Student: The target is an HPr domain-containing protein from Eubacteriales.

Target sequence: MYSTTIYIPDLATAKRFVEVAEKYPDITMSIKSDNLEIDPHSIMGVLSLDLNKRLTLETSDMVTDEFKKDLTPFMADPEA

Starting antibody Fv: VH: EVQLVESGGGLVQPGGSLRLSCAASGFTSSNNSFHWVRQAPGKGLEWVAYINAGLSLTDYADSVKGRFTISADTSKNTAYLQMNSLRAEDTAVYYCSRVGLGRGGSIGFAYWGQGTLVTVSS VL: DIQMTQSPSSLSASVGDRVTITCRASQAIRTKLAWYQQKPGKAPKLLIYAASNLQSGVPSRFSGSGSGTDFTLTISSLQPEDFATYYCQSESYWGTFGQGTKVEIK

Predicted complex (target, then binder):
């Protein structure tokens, strides 16, 4: 089980995040925001969230260092 | 009760402009998106435009880029579609829709208005 | 771009029949597929999301299956209110819809 904070502040970032999620079709993952939980392999769902907020990415299994590296661009707080 | 109500459709000449409205009510603040989906007479469904309300984050189908502008007024919980340089092929029923955000990551256009007809004809 | 191709374009059936409609994606979309029902003069209604999950309020005679590129909507026992046009849609690629399948009374 892996959990991290991510930020998706614009459309280009949302598209890149979905592309990353699609590299890992066998990883069960979800994005949580408030009382919502969505599958990040769907661009329609990602784009429906309140993207001004911190988002929580969770996986059901342990993940590789490659997966964690691919997430790095989404972990930086855009206000930092 | 969750509701989407479109308005602003009508008859317009080619090259003309029209502004559609979609008033939303009964939704929680957790669903921030609006979509426009159109259906030409006797044809299938075509996604047109998206906005994430409050961010002015937008996207468009290639067939309408540069001619249509989606916007939102969050104080009125309303989305708009400004349609310029209209062509005969833009003739359609225009639906406002929102994505369903259910458990397990379910995604689909769960909410639809009644549609508003736009006819572009000389 | 992704194309969604439905088959058949139309079919005729009787009340009580088992009806099967297929949808093929031009690229793999995992299970990210939705099915809609539309009656004349009405907005579409979401039936199935994520290939196999029933939307709230949809009768259990509707079921969806498939993954990758080939998907199926099944109506186990057709009812009078099920005569409509059915659309599939990719959830992964910007709202791409199939061309529709019309189910008519025989």
């Amino acid at each position: 089980m892996y959990s991290t904070t991510i930020y998706i502040p614009d459309l280009a970032t949302a598209k890149r995040f979905v592309e990353v999620a699609e590299k890992y079709p066998d990883i069960t993952m979800s994005i949580k925001s408030d009382n919502l939980e969505i599958d990040p392999h769907s661009i329609m769902g990602v784009l429906s969230l309140d993207l001004n907020k911190r988002l929580t990415l969770e996986t059901s299994d342990m993940v590789t260092d490659e997966f964690k590296k691919d997430l790095t661009p989404f972990m930086a707080d855009p206000e930092a | 009760e969750v509701q989407l109500v479109e308005s602003g459709g009508g008859l317009v000449q080619p090259g003309g402009s029209l502004r559609l409205s979609c008033a939303a009510s009964g939704f929680t603040s957790s669903n921030n998106s609006f979509h426009w989906v159109r259906q030409a007479p006797g044809k299938g469904l075509e996604w047109v435009a998206y906005i994430n309300a409050g961010l002015s984050l937008t996207d468009y189908a290639d067939s309408v880029k540069g001619r249509f502008t989606i916007s939102a007024d969050t104080s009125k919980n309303t989305a708009y579609l400004q349609m310029n340089s209209l062509r005969a092929e833009d003739t359609a029923v225009y639906y406002c829709s929102r994505v369903g955000l259910g458990r397990g990551g379910s995604i689909g256009f769960a909410y639809w208005g009644q549609g508003t007809l736009v006819t572009v004809s000389s | 771009d992704i194309q969604m191709t439905q088959s058949p374009s139309s079919l005729s059936a009787s009340v009580g029949d088992r009806v099967t409609i297929t949808c093929r994606a031009s690229q793999a979309i995992r299970t990210k597929l939705a099915w809609y029902q539309q009656k004349p003069g009405k907005a579409p209604k979401l039936l199935i999301y994520a290939a196999s999950n029933l939307q709230s309020g949809v009768p259990s005679r509707f079921s969806g299956s498939g993954s990758g590129t080939d998907f199926t909507l099944t109506i186990s026992s057709l009812q009078p209110e099920d005569f409509a046009t059915y659309y599939c849609q990719s959830e992964s690629y910007w709202g791409t819809f199939g061309q529709g399948t019309k189910v008519e009374i025989k």

Tutor: Every structure and binding outcome here is a prediction, with no measurement behind it.

Student: I mark the antibody's heavy and light chains H: and L:, leave target residues unprefixed, and number each chain sequentially. The first mutant has H:N31T, H:L55M, H:V99G and H:F109Q. Originally H:N31 grazes S48, H:L55 rests on L51 and N52, and H:V99 and H:F109 pack against M44. What happens?

Tutor: It is predicted to bind far more weakly, with no reliable pose. Stripping hydrophobic side chains from around M44, on a target helix, is a plausible cause, though no swap is isolated. The starting design stays as the parent sequence, the one we build on.

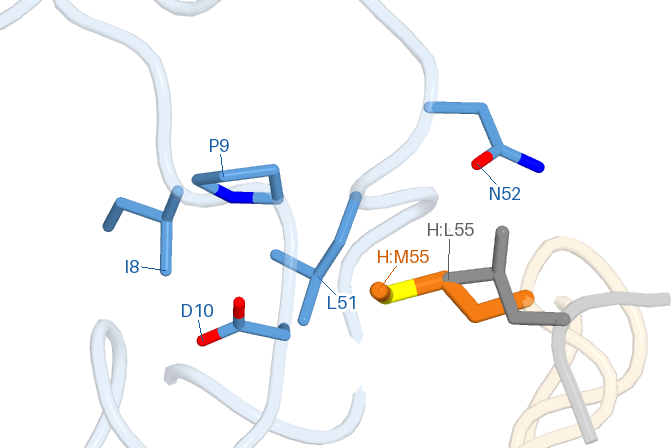
H:L55M is shown near D10, L51 and N52, with the old side chain gray, the new one orange and target residues blue. Each close-up shows one of several predicted models, with close polar atoms joined by dashes; the text counts only contacts that most of the models share.

Student: What about H:L101I, H:F109G, L:R30G and L:E91H? H:L101 contacts L36 and S48, and H:F109 meets M44. L:R30 lies against P25 and H41, hydrogen-bonding to the P25 backbone, while the L:E91 backbone bonds to S42.

Tutor: These swaps are predicted to weaken binding greatly. No dependable pose emerges, but glycine presumably cannot replace the packing of phenylalanine or arginine.

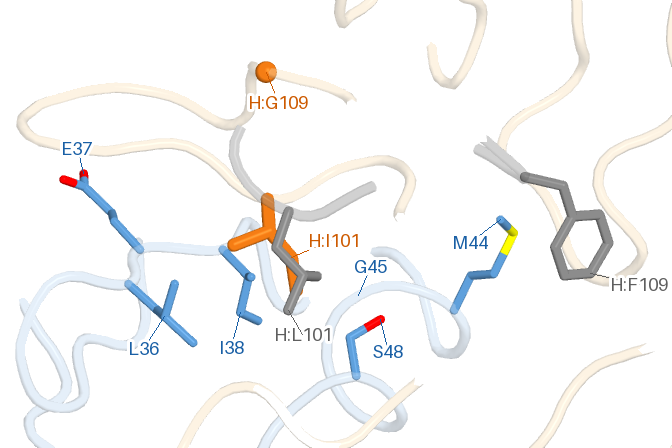
H:L101I and H:F109G appear with L36, M44 and S48.

Student: And H:L55Q with H:F109Y? The leucine, in CDR-H2, sits on L51 and N52, and the CDR-H3 phenylalanine on M44.

Tutor: This mutant is predicted to bind more tightly and becomes the parent sequence. Both positions keep their packing, and H:Q55 adds a hydrogen bond to the L51 backbone. An amide may suit this target loop's available backbone groups, although the tyrosine could also contribute.

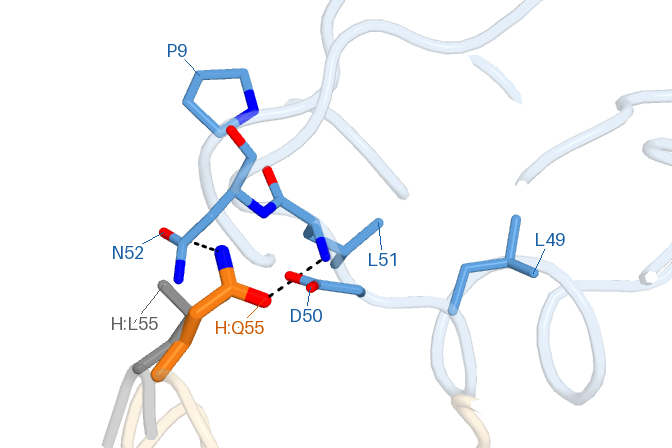
H:L55Q is drawn beside L49, D50, L51 and N52.

Student: How do H:G104R and L:W94Y fare? The glycine skims E37, and the tryptophan lightly touches K15 and M44.

Tutor: Predicted binding is about the same, so neither is kept. L:Y94 packs against L47, while H:R104 only brushes D39. Perhaps one aromatic ring substitutes for another and the added charge finds no firm partner.

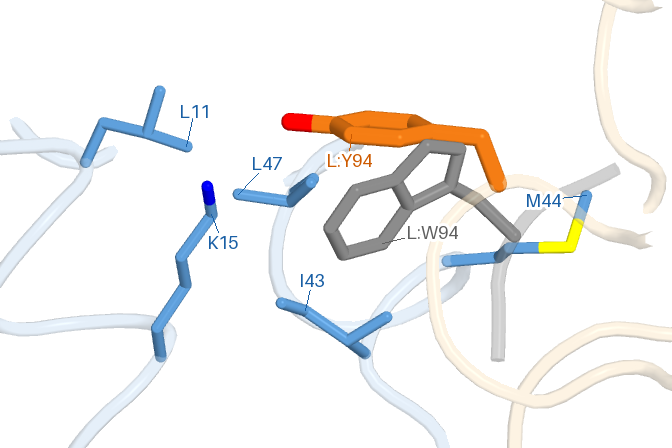
L:W94Y is shown among K15, I43, M44 and L47.

Student: What of L:S92N alone? This CDR-L3 serine makes glancing contact with E22, H41, S42 and I43.

Tutor: It leaves predicted binding essentially unchanged, and the parent sequence stands. The asparagine grazes E22 and H41, and L:K32 gains packing on H41. Position L:92 seems peripheral.

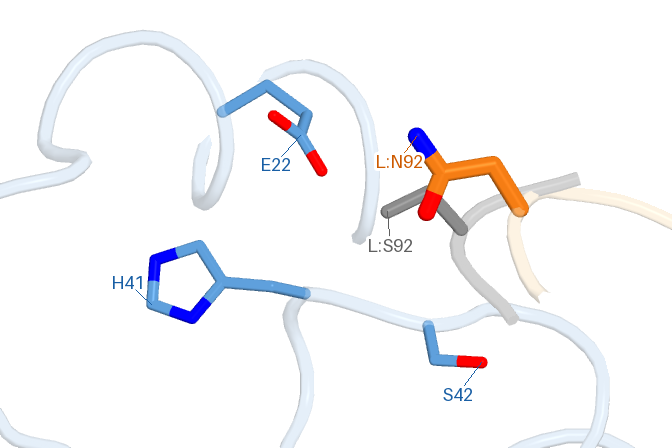
L:S92N appears near E22, H41 and S42.

Student: Suppose that same swap, L:S92N, comes with L:Y93G, where the tyrosine just reaches I43 and M44?

Tutor: The mutant is predicted to bind about as tightly as the parent sequence and is set aside. Both new residues make only faint contact, while H:S30 picks up L36. The tyrosine ring appears dispensable.

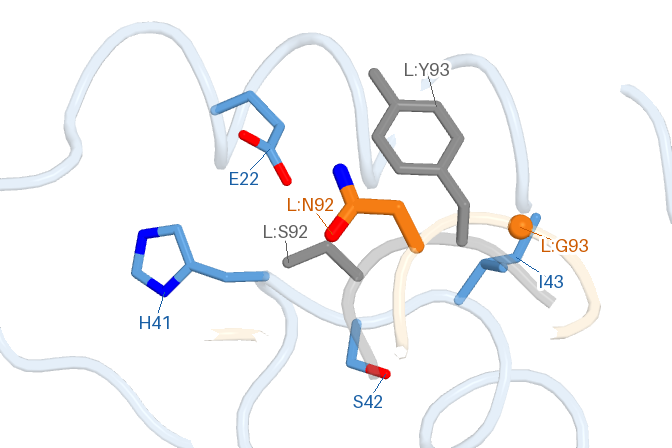
L:Y93G and L:S92N are drawn with E22, H41, S42 and I43.

Student: Now take H:V99Y and H:Y109I. Both old residues press against M44.

Tutor: The pair is predicted to weaken binding. H:Y99 still meets M44, but H:I109 has no consistent target contact. Methionine packs well against aromatic rings, and a ring at H:99 apparently cannot make up for losing the one at H:109.

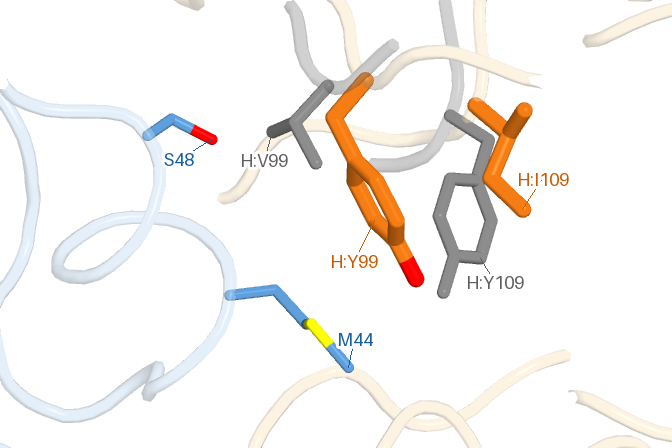
H:V99Y and H:Y109I are shown with M44 and S48.

Student: What follows from H:N32L, H:Q55Y and H:Y109F? H:N32 shares a backbone hydrogen bond with S48, H:Q55 bonds to L51 and rests on it and N52, and H:Y109 contacts M44.

Tutor: This one is predicted to bind more weakly, and its pose is uncertain. Since phenylalanine at H:109 packs against M44 in the starting design, I suspect the other swaps, which replace amides with more hydrophobic groups.

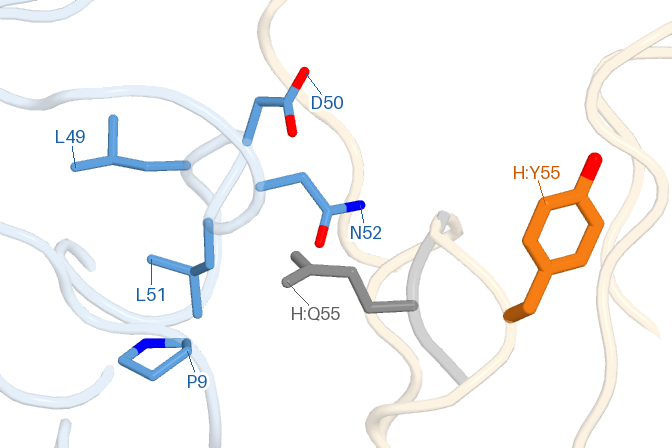
H:Q55Y appears beside L49, D50, L51 and N52.

Student: Consider H:S33I, L:K32R, L:S92N and L:Y93G. H:S33 packs and hydrogen-bonds with S48, and L:K32 lies against D39 in a salt bridge. L:S92 and L:Y93 skim E22 and the stretch from H41 to M44.

Tutor: Together they are predicted to strengthen binding, and all enter the parent sequence. The pose shifts. H:I33 packs against S48, and L:R32 lies on H41, hydrogen-bonding to it and the P25 backbone. L:N92 grazes H41, while the L:G93 backbone bonds to S42 and the H41 backbone. Elsewhere, L:R30 gains D26 and T28, and H:Q55 bonds to the L49 backbone, as H:N32 and H:N52 lose their bonds to the backbone from L47 to L49.

The CDR-L3 pair makes little difference by itself, so H:I33, L:R32 or both probably help establish the new fit.

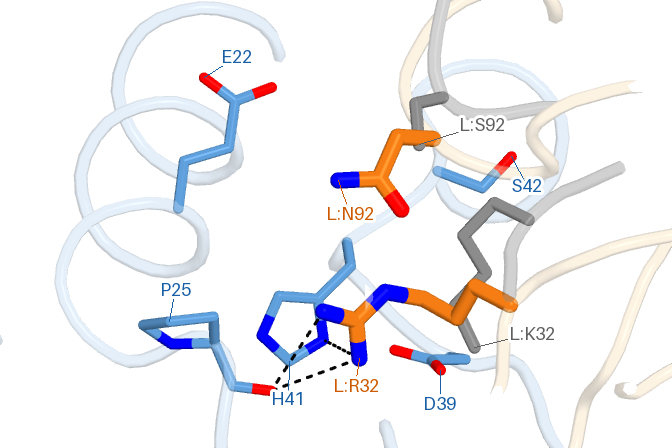
L:K32R and L:S92N are drawn near P25, D39, H41 and S42.

Student: What do L:R32S and L:W94M do? The arginine holds P25 and H41, and the tryptophan now covers I43, M44 and L47.

Tutor: Weaker binding is predicted. Serine scarcely reaches H41 and S42, and methionine keeps only L47. L:R30 takes over bonds to P25 and H41, but H:Q55 loses its bond to L49 and H:G105 its backbone bond to D39. The smaller side chains likely cover too little surface, though their effects cannot be separated.

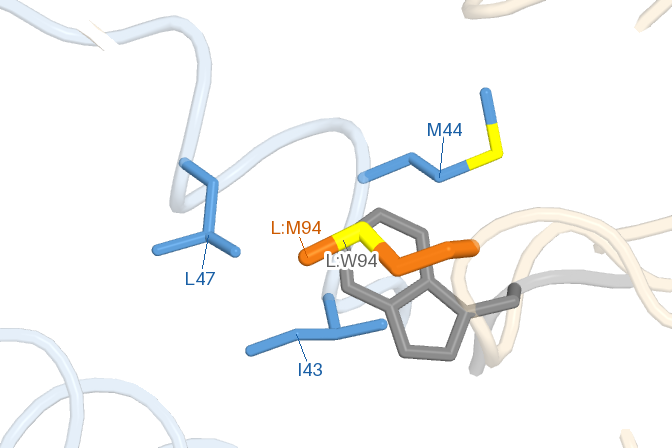
L:W94M is shown with I43, M44 and L47.

Student: How about H:D59G, H:G104A, H:I107L and L:Q89E? H:D59 forms a salt bridge with K15, and H:I107 sits on M44 and G45. H:G104 brushes E37 and D39, and L:Q89 brushes M44.

Tutor: The mutant is predicted to bind much more weakly and cannot be placed with confidence. Losing the salt bridge could be costly, as could putting a charge beside the hydrophobic M44.

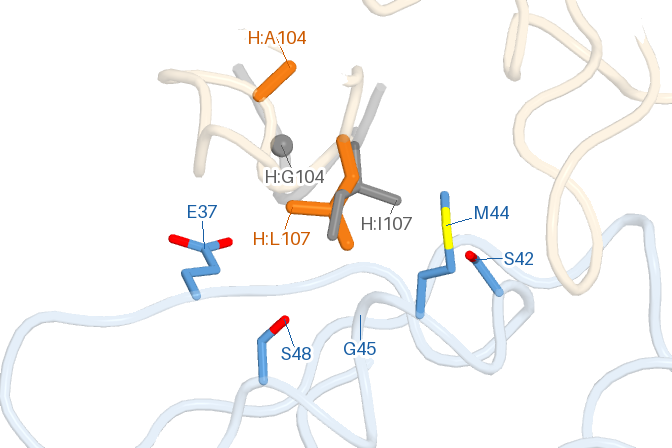
H:I107L and H:G104A appear with E37, M44 and G45.

Student: And H:L57Y, H:D59G and L:N92P? H:L57 lightly touches L11, L47 and L51, H:D59 pairs with K15, and L:N92 grazes H41.

Tutor: They are predicted to weaken binding sharply, again without a trustworthy pose. The recurrence of H:D59G suggests that the K15 salt bridge matters, but a bulky tyrosine or a backbone-constraining proline could also be responsible.

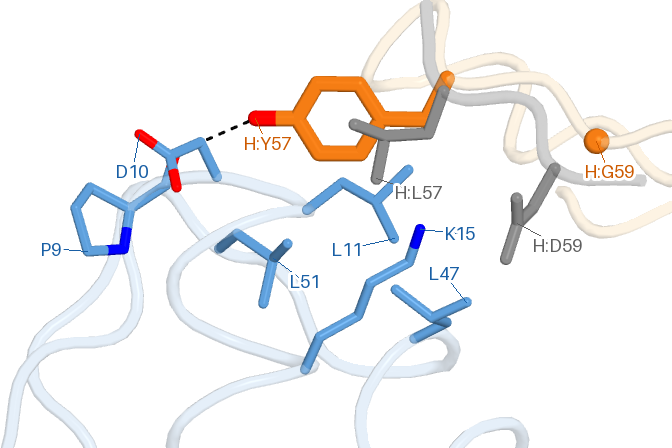
H:L57Y and H:D59G are drawn with L11, K15, L47 and L51.

Student: Next come H:I33N and L:R30N. The isoleucine rests on S48, and the arginine lies against D26 and hydrogen-bonds to T28.

Tutor: Much weaker binding is the prediction. H:N33 hardly meets S48, and L:N30 just skims P25. Despite some new heavy-chain contacts, H:G105 loses its bond to D39, H:I107 its packing on M44, and L:R32 its bond to P25. Asparagine may be too polar at H:33 in this pose, too short at L:30, or both.

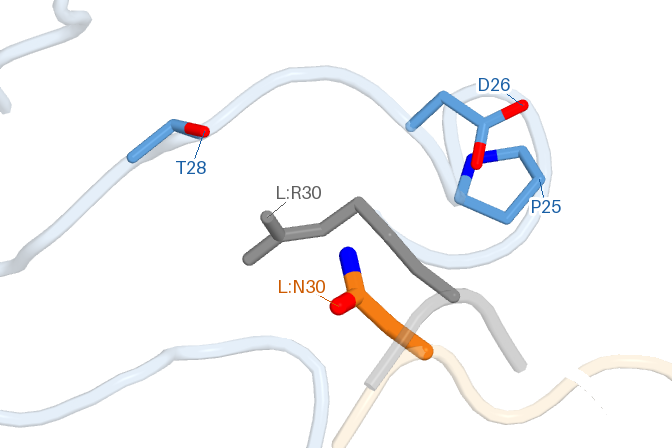
L:R30N is shown beside P25, D26 and T28.

Student: What if H:I33N comes with H:N52Q, L:E91Y and L:G95F? Besides H:I33 on S48, the L:E91 backbone bonds to S42, while H:N52 just reaches L47 and L:G95 just reaches M44.

Tutor: This combination is predicted to bind far more weakly. There is no reliable pose to explain why, though the added rings might crowd the region around M44.

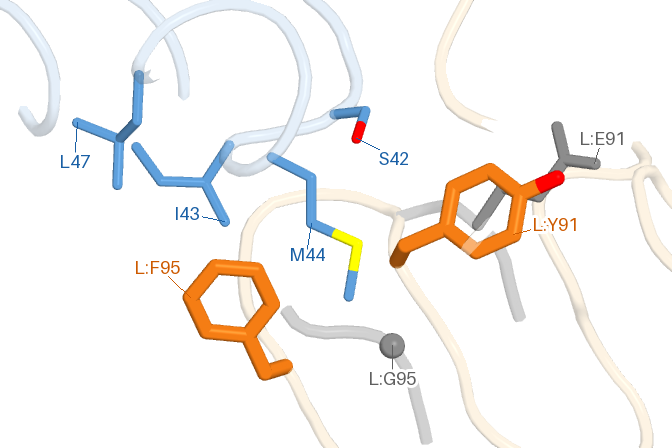
L:E91Y and L:G95F appear with S42, I43, M44 and L47.

Student: Then H:I107V, H:Y109F and L:R30K? H:I107 covers M44 and G45, H:Y109 meets M44, and L:R30 engages D26 and T28.

Tutor: The swaps are predicted to strengthen binding, giving a new parent sequence. H:V107 and H:F109 stay on M44, now joined by H:H35 and H:V99, and L:K30 keeps the hydrogen bond to T28. Slightly smaller side chains may let the heavy chain settle closer around M44, but no single swap can be credited.

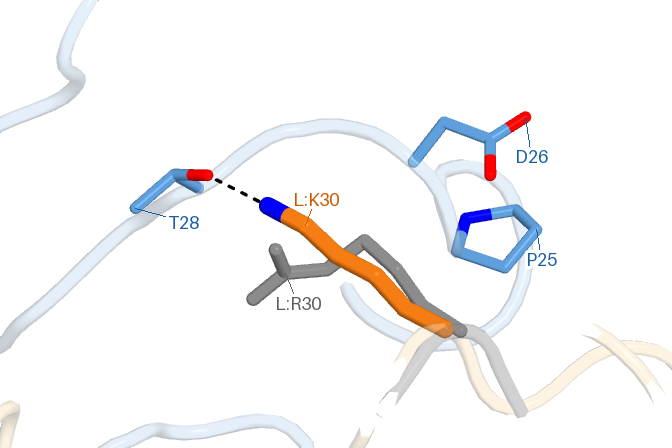
L:R30K is drawn near P25, D26 and T28.

Student: What does H:G108Y do? This CDR-H3 glycine has no persistent contact with the target.

Tutor: The mutant is predicted to bind more tightly and becomes the parent sequence. The tyrosine has no stable target contact either, so direct contacts don't explain the gain. H:V107 adds packing on S42 and G45, the L:E91 and L:G93 backbones lose their bonds to S42, and framework H:K65 approaches the similarly charged K15. The ring may act indirectly by shaping CDR-H3.

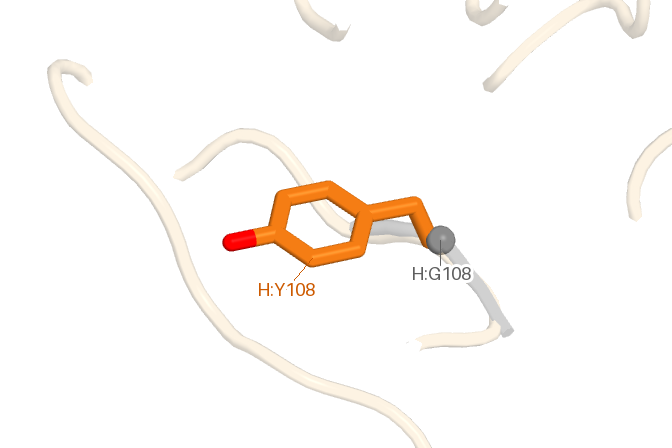
H:G108Y is shown with no target residue close enough to draw.

Student: Which design comes out best overall?

Tutor: That last one, which is predicted to bind far more tightly than the start and has a confidently modelled interface. It carries H:S33I, H:L55Q, H:I107V, H:G108Y, L:R30K, L:K32R, L:S92N and L:Y93G, with H:109 back at phenylalanine.

Final sequence: VH: EVQLVESGGGLVQPGGSLRLSCAASGFTSSNNIFHWVRQAPGKGLEWVAYINAGQSLTDYADSVKGRFTISADTSKNTAYLQMNSLRAEDTAVYYCSRVGLGRGGSVYFAYWGQGTLVTVSS VL: DIQMTQSPSSLSASVGDRVTITCRASQAIKTRLAWYQQKPGKAPKLLIYAASNLQSGVPSRFSGSGSGTDFTLTISSLQPEDFATYYCQSENGWGTFGQGTKVEIK

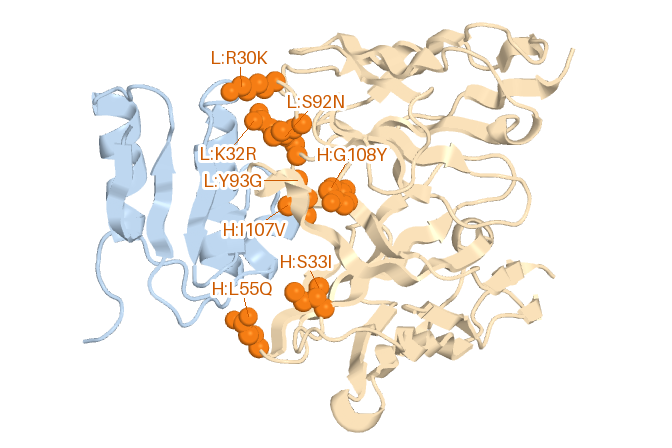
The whole final complex shows the target in pale blue and the binder in pale orange, with side chains that differ from the start as orange spheres.

Student: So what does this target want from a binder?

Tutor: The predictions favor snug, largely hydrophobic cover for the helix from I43 to S48. H:H35, H:V107, H:F109 and L:W94 surround M44, H:Y50 and L:W94 meet L47, and H:I33 rests on S48. They also favor tyrosine over glycine at H:108, just off the interface.

Around that core they favor polar partners: an acid at H:59 for K15, glutamine at H:55 for the L49 and L51 backbone, a long basic residue at L:30 for D26 and T28, and arginine at L:32 for P25, D39 and H41. The glycines H:G105 and L:G93 bond backbone to backbone with the target.

They disfavor losing the aromatic ring at H:109, removing the acid at H:59, cutting the basic CDR-L1 side chains down to small ones, and probably adding charge or crowding beside M44. Most of these lessons come from combined swaps, so each position's share remains an inference.